# Editing a minibinder against a bacterial protein-disulfide isomerase

The surface this binder covers is a patchwork of helices and loops, where leucines and threonines lie beside a proline flanked by charged residues. It belongs to a protein-disulfide isomerase from Bacilli, and the 76-residue binder meets it with its first helix, third helix and tail. All structures here are computed, and each effect on binding is judged from a prediction model's assessment of the interface, not from an experiment.

Target sequence: MTNQIENTQLSFGQKDAPVKVEVFLNLTCPYCATFFGIAEDVLKDYLDNEQVEFIVKHYDKPREMLLNGTLINLFLDYENPSRVKEILKELFETQGQWDQLNNQEIKNVLAEKYQLKEEPQNTEISLNVTAEAIRRNVKMVPTVFINNKEYQYPTELSADELKAEIEAALTSKVV

Starting binder: MKPELQEIYIDVMKALVKAQKSGDNFEENLQKEISRLAKKYISKVKDKKKLKDAFDIFAKQIKLEYEFLKSPEEFY

Predicted complex (target, then binder):
């Protein structure tokens, strides 16, 4: 049973694209870093050709290993989604350099490297994503939806599988 | 900038993590931590409904994720 998608502040591609690829992720999760890299490579042409909308949701689960991702999420400039996407890419690619830093060290990186500041509205965005995850029974990160089908990475969705599922969804929509 | 809600949010997240580490007494210890934070912030926050709404969302999240919050850290 598929619930309505909400919280699309980080939506890329065309909103009326026939296929939606949606991910609940956290910056500190190593499997999320792997999926994001796969998605960046696989989705590029689909986004450019208006075949896919890519929706990214930062899910702030209260796990010790995920707290630094939650802190970073409070600094992302959701008013500038393209910039957020580039920052997410860099942070996932350099995860081992920052994931063990303390809170002040994280804030220093965000201010000095990325010129980011705390954004008051981000707590509400985080809570809204959490509420959506609870309503839709999303228990783990990363959790990926391709239209209505749920996948839990890394065991269910390689690069080839992601591409194959998108192609299958596109064929279904063209009919 | 006066991010009262953000400060509360980070404190609540840390409290959830602390309660998770206590194992079998998770729910009782979480309730104690949330009560402590509510007392800390009740006199500082002008919008008390927003404070209550934030804690209500976290309570729903805890209820949903209870088994994963108690699990070994092998699950994300």
């Amino acid at each position: 049973m598929t619930n309505q998608i909400e919280n699309t502040q980080l939506s890329f591609g065309q909103k009326d694209a026939p296929v939606k690829v949606e991910v609940f992720l956290n910056l500190t999760c190593p499997y999320c870093a792997t999926f994001f890299g796969i998605a960046e490579d696989v989705l590029k042409d689909y986004l450019d050709n208006e075949q896919v909308e890519f929706i990214v949701k930062h899910y702030d689960k209260p796990r010790e290993m995920l707290l630094n991702g939650t802190l970073i999420n409070l600094f992302l400039d959701y008013e500038n989604p393209s910039r957020v996407k580039e920052i997410l890419k860099e942070l996932f690619e350099t995860q081992g350099q920052w994931d063990q830093l303390n809170n002040q060290e994280i804030k220093n990186v965000l201010a000095e490297k990325y010129q980011l500041k705390e954004e008051p509205q981000n707590t509400e965005i985080s809570l809204n994503v959490t509420a959506e995850a609870i309503r839709r029974n999303v228990k783990m990160v990363p959790t990926v939806f391709i239209n209505n089908k749920e996948y839990q990475y890394p065991t269910e969705l390689s690069a080839d599988e992601l591409k194959a599922e998108i192609e299958a969804a596109l064929t279904s929509k063209v009919v | 900038m006066k991010p009262e809600l953000q400060e509360i949010y980070i404190d609540v997240m840390k409290a959830l993590v602390k309660a998770q580490k206590s194992g079998d007494n998770f729910e009782e210890n979480l309730q104690k931590e949330i009560s402590r934070l509510a007392k800390k912030y009740i006199s500082k926050v002008k919008d008390k409904k927003k404070l209550k709404d934030a804690f209500d969302i976290f309570a729903k999240q805890i209820k949903l994720e209870y088994e994963f919050l108690k699990s070994p850290e092998e699950f994300y």

Each mutant is made from the incumbent, the best design so far, and compared with it. Edits are always to the binder.

## 1. Q20→Y/F68→Q

Binder Q20, in helix 1, grazes target P62, R63 and E64, while binder F68, in helix 3, rests on target K139. What does Q20→Y/F68→Q do?

The predicted effect is neutral, and the starting design stays. Y20 only brushes target R63, while Q68 hydrogen-bonds to target Y59 and the V138 backbone. These bonds may offset the lost aromatic packing.

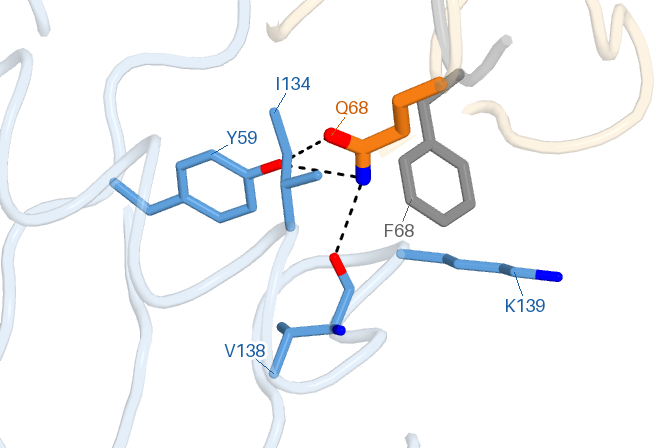
F68→Q near target Y59, V138 and K139, with the old binder laid onto the new pose, the old side chain gray, the new one orange and target residues blue. Each close-up shows one of several predicted models, with close polar atoms joined by dashes; only those that persist from model to model count as bonds in the text.

## 2. L64→H

In helix 3, binder L64 lies against target I134. How does the more polar L64→H fare?

Predicted binding is about unchanged, so the edit is dropped. H64 meets target N137 and K139 and hydrogen-bonds to the V138 backbone, apparently an even trade for the hydrophobic contact.

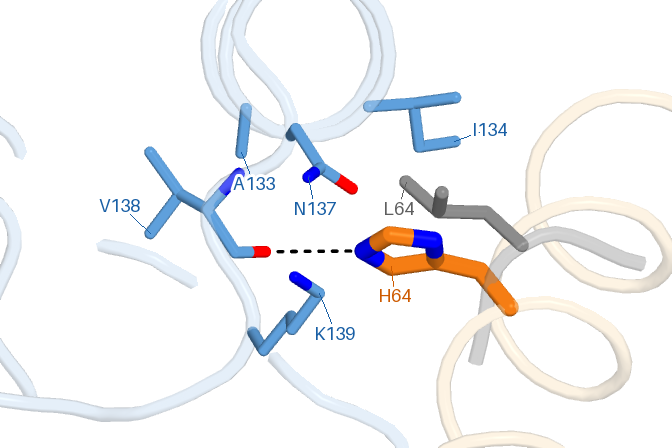
L64→H beside target I134, N137, V138 and K139.

## 3. M13→E/L64→M

Binder M13, in helix 1, touches target D60 and P62, and binder L64 touches target I134. What follows from M13→E/L64→M?

The incumbent holds, as the predicted effect is neutral. E13 hydrogen-bonds to target T70, and M64 spans target I134, N137 and K139. Finding a hydroxyl partner may make the new charge tolerable.

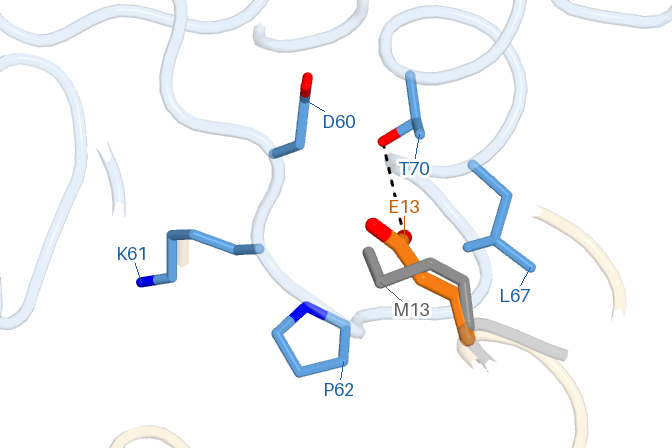
M13→E among target D60, P62 and T70.

## 4. Y9→L/M13→L

Binder Y9, in helix 1, nestles among target L74, T123, S126 and L127, hydrogen-bonding to S126. Binder M13 meets target D60 and P62. What happens with Y9→L/M13→L?

The predicted effect is negative, and both edits are discarded. The mutant cannot be placed reliably, so contacts offer no explanation. Losing the tyrosine's ring and hydroxyl is a plausible cause, though neither edit is isolated.

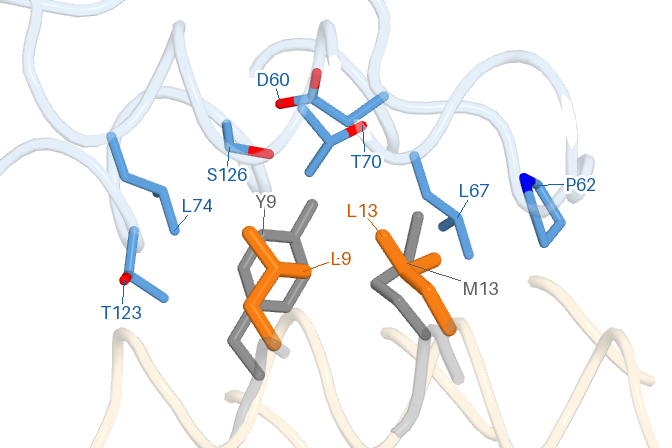
Y9→L/M13→L with target P62, L74, T123 and S126.

## 5. Q61→A

From helix 3, binder Q61 reaches target P62, T130 and I134. What comes of shortening it with Q61→A?

The predicted effect is strongly positive, and this mutant becomes the incumbent. A61 touches only target P62. Binder A54 now reaches target L127, while binder M13 leaves target D60. A small, helix-favoring residue probably lets helix 3 settle against the target without burying a polar amide.

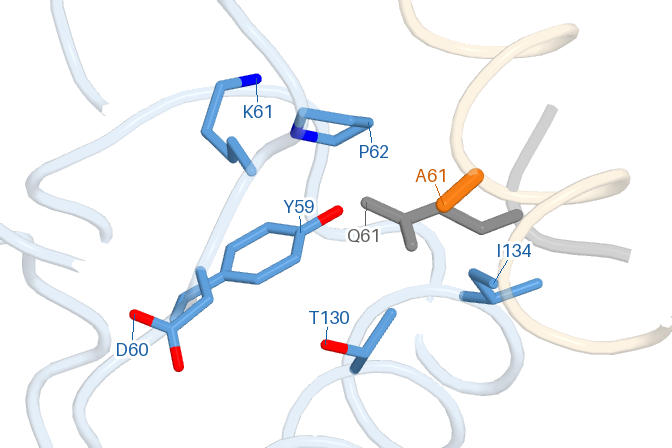
Q61→A facing target P62, T130 and I134.

## 6. Q6→N/A54→M

Binder Q6, in helix 1, contacts target E118, P120 and T123, and binder A54, in helix 3, contacts target L127. How does Q6→N/A54→M compare?

Its predicted effect is positive, and both edits are carried forward. N6 keeps only target P120, M54 lies on target L127, and binder M13 gains target T70. Methionine may cover the leucine more fully than alanine does, but either edit could be responsible.

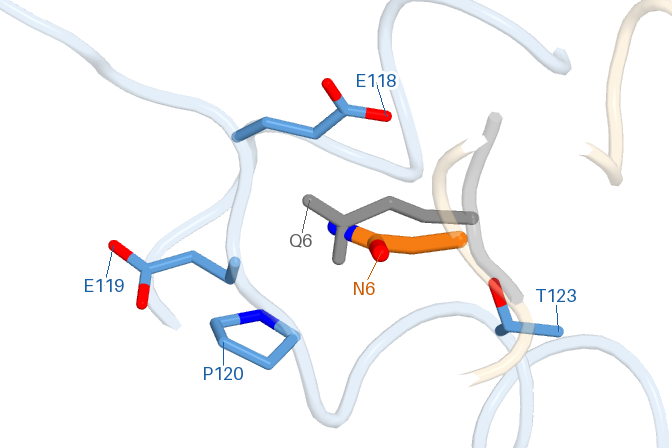
Q6→N near target E118, P120 and T123.

## 7. I57→M/F58→W

Binder I57 and F58, in helix 3, share target L127, and the isoleucine also touches target T130. What does I57→M/F58→W bring?

The pair is rejected, with a strongly negative predicted effect. Both residues keep their partners, and M57 adds target A131. However, binder Y9 loses target L127 and binder M13 loses target T70, suggesting that the bulky indole disturbs how helix 1 sits.

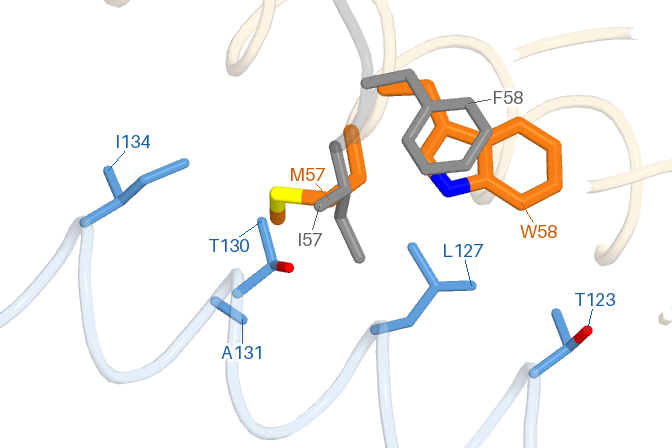
I57→M/F58→W against target L127, T130 and A131.

## 8. F58→Y

The ring of binder F58 leans on target L127. What if F58→Y adds a hydroxyl?

The predicted effect is strongly negative, so phenylalanine stays. Y58 hydrogen-bonds to target S126 and T130, but binder Y9 loses target L127, and binder I10 and M13 lose target T70. As with tryptophan, enlarging this residue seems to cost packing along helix 1 that new contacts do not repay.

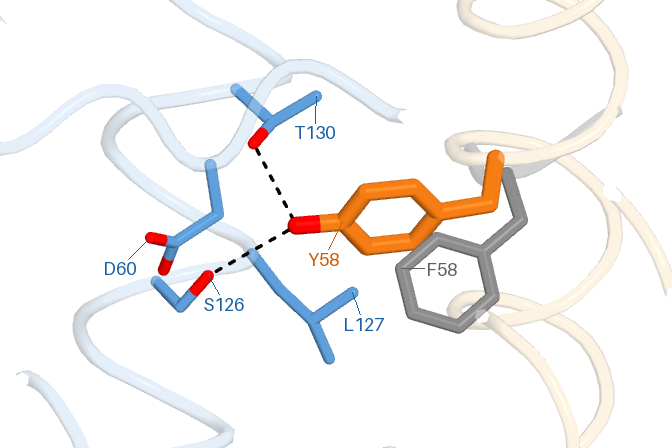
F58→Y beside target S126, L127 and T130.

## 9. E65→K

Binder E65, in helix 3, lies against target P62 and forms salt bridges with target K61 and R63. How does the charge reversal E65→K turn out?

It has a large negative predicted effect and is dropped. K65 hydrogen-bonds to target T130 and the D60 backbone, but both bridges vanish, and binder M54 leaves target L127. The two basic target residues likely favor an acidic partner.

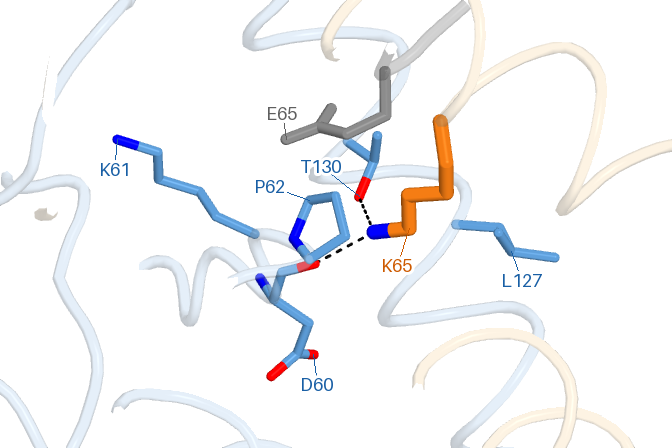
E65→K near target D60, K61 and T130, with the old binder laid onto the new pose.

## 10. I10→N/Y76→W

Binder I10, in helix 1, sits against target T70, L71 and L74. The binder's terminal Y76 covers target C29, P30, Y31 and M65 and pairs its backbone with that of V141. What results from I10→N/Y76→W?

The predicted effect is strongly negative, leaving the incumbent in place. W76 retains those contacts and adds target L66, whereas N10 scarcely reaches target L71. A polar amide on this leucine-rich patch is the likelier culprit, though the tryptophan may contribute.

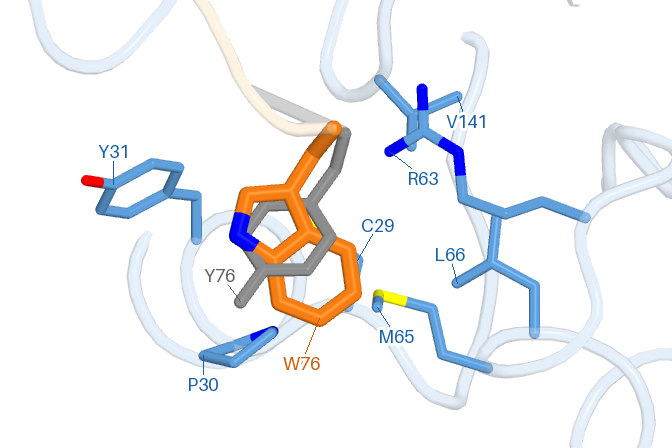
Y76→W among target C29, P30, Y31, M65 and V141.

## 11. K14→E/E65→S

Binder K14, in helix 1, rests on target L67, while binder E65 pairs with target K61 and R63. What does K14→E/E65→S do?

Neither edit is kept, because the predicted effect is negative. E14 hydrogen-bonds to target N103, and S65 touches only target P62. The missing salt bridges are again a likely cause, although position 14 changes too.

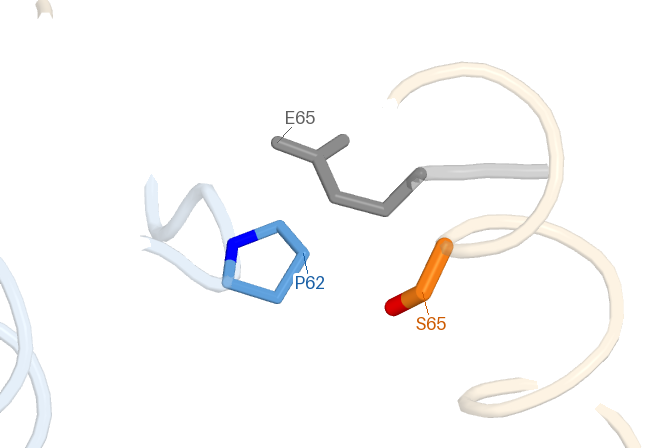
E65→S beside target P62, with the old binder laid onto the new pose.

## 12. Y9→F/F75→L

Binder Y9 hydrogen-bonds to target S126. In the tail, binder F75 touches target M140 and bonds through its backbone to target R63. How does Y9→F/F75→L fare?

The predicted effect is negative, and the incumbent stands. F9 preserves the ring's packing but lacks the hydrogen bond, and L75 makes no lasting contact. Either lost bond could matter.

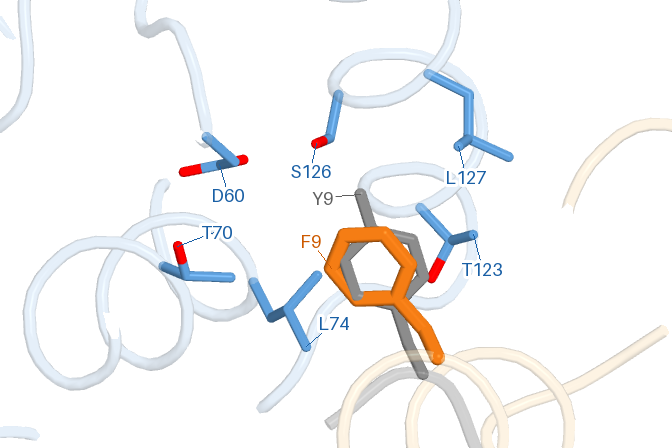
Y9→F among target L74, T123, S126 and L127.

## 13. Q20→L/F75→G

Binder Q20 now hydrogen-bonds to the backbone of target P62, and binder F75 contacts target M140 and R63. What happens with Q20→L/F75→G?

A positive predicted effect makes this mutant the incumbent. L20 merely skims target P62, and G75 keeps the backbone bond to target R63. Since no contacts are gained, they do not explain the result. Glycine's flexibility might help the tail settle, but its share is unknown.

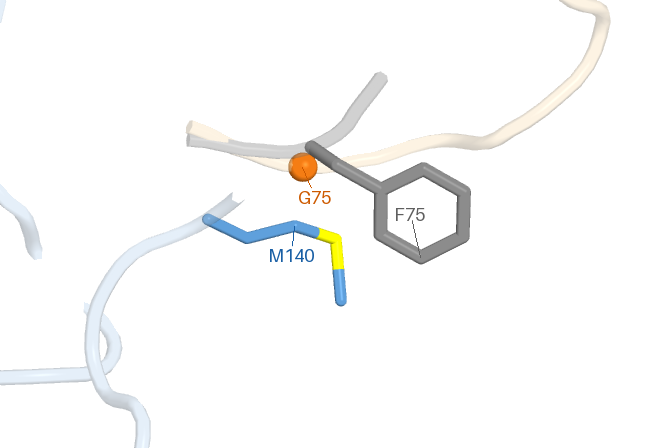
F75→G next to target M140.

## 14. I10→L/L64→H

Binder I10 contacts target T70, L71 and L74, and binder L64 contacts target I134. Where does I10→L/L64→H lead?

The predicted effect is neutral, so nothing carries forward. L10 meets target L67, T70 and L71, while H64 touches target K139 and hydrogen-bonds to N137. Unlike asparagine, leucine appears to preserve the hydrophobic cover at position 10.

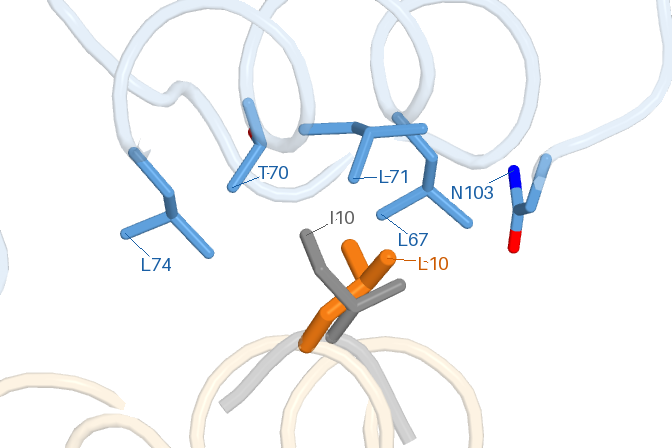
I10→L against target L67, T70, L71 and L74.

## 15. V17→S/L69→P

Binder V17, in helix 1, lies on target P62 and E64, and binder L69, in helix 3, brushes target R63. What comes of V17→S/L69→P?

This pair has a negative predicted effect and is set aside. S17 hardly reaches its partners, P69 has no stable contact, and binder G75 loses its bond to target R63. Serine may give up useful packing, and proline may distort the helix leading to the tail.

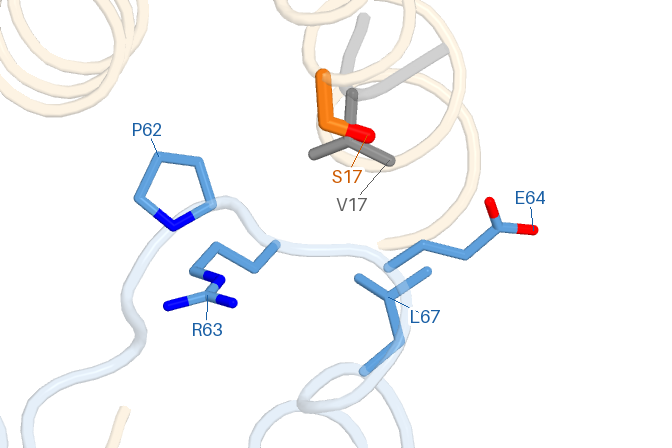
V17→S near target P62, R63 and E64.

## 16. L64→H

Binder L64 still rests on target I134. What does L64→H alone do in the present incumbent?

Once more the predicted effect is neutral, and leucine stays. H64 hydrogen-bonds to target N137 and touches target K139, suggesting that this position can use either polar or hydrophobic partners.

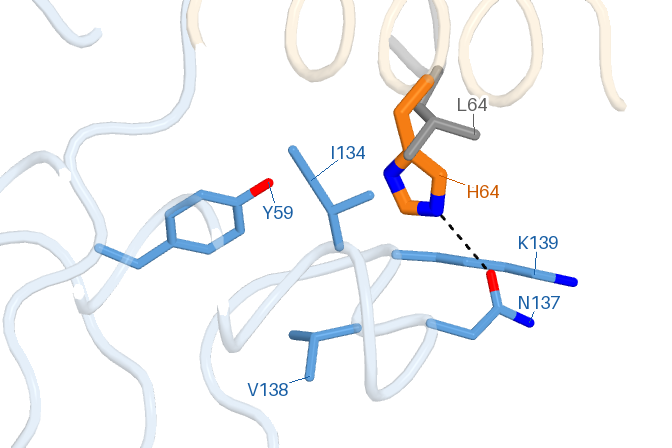
L64→H with target I134, N137 and K139.

## What this target wants

The best design carries Q6→N/Q20→L/A54→M/Q61→A/F75→G. Its predicted binding is far better than that of the starting design, and its interface is confidently modelled.

Final binder: MKPELNEIYIDVMKALVKALKSGDNFEENLQKEISRLAKKYISKVKDKKKLKDMFDIFAKAIKLEYEFLKSPEEGY

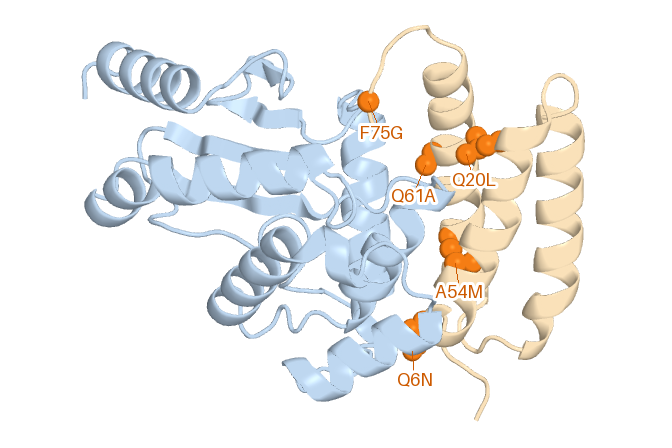
The final complex, with the target pale blue, the binder pale orange and side chains that differ from the start as orange spheres.

In helix 3, the predictions most clearly favor a small alanine at 61 against target P62, phenylalanine at 58 on target L127, and an acid at 65 for target K61 and R63. Methionine at 54 also covers target L127, though its support comes from a paired edit. Position 64 tolerates leucine, methionine or histidine.

Elsewhere the evidence comes from paired edits. In helix 1 it favors tyrosine at 9 for target S126, an aliphatic residue at 10 for the leucine patch, and valine at 17. In the tail, glycine suffices at 75 to bond with target R63, while aromatic binder Y76 covers target P30 and Y31.

The predictions argue against larger rings at 58 and lysine at 65 and, less certainly, against asparagine at 10, serine at 17 or 65, and proline at 69. They favor preserving the packing of both helices over adding hydrogen bonds at its expense.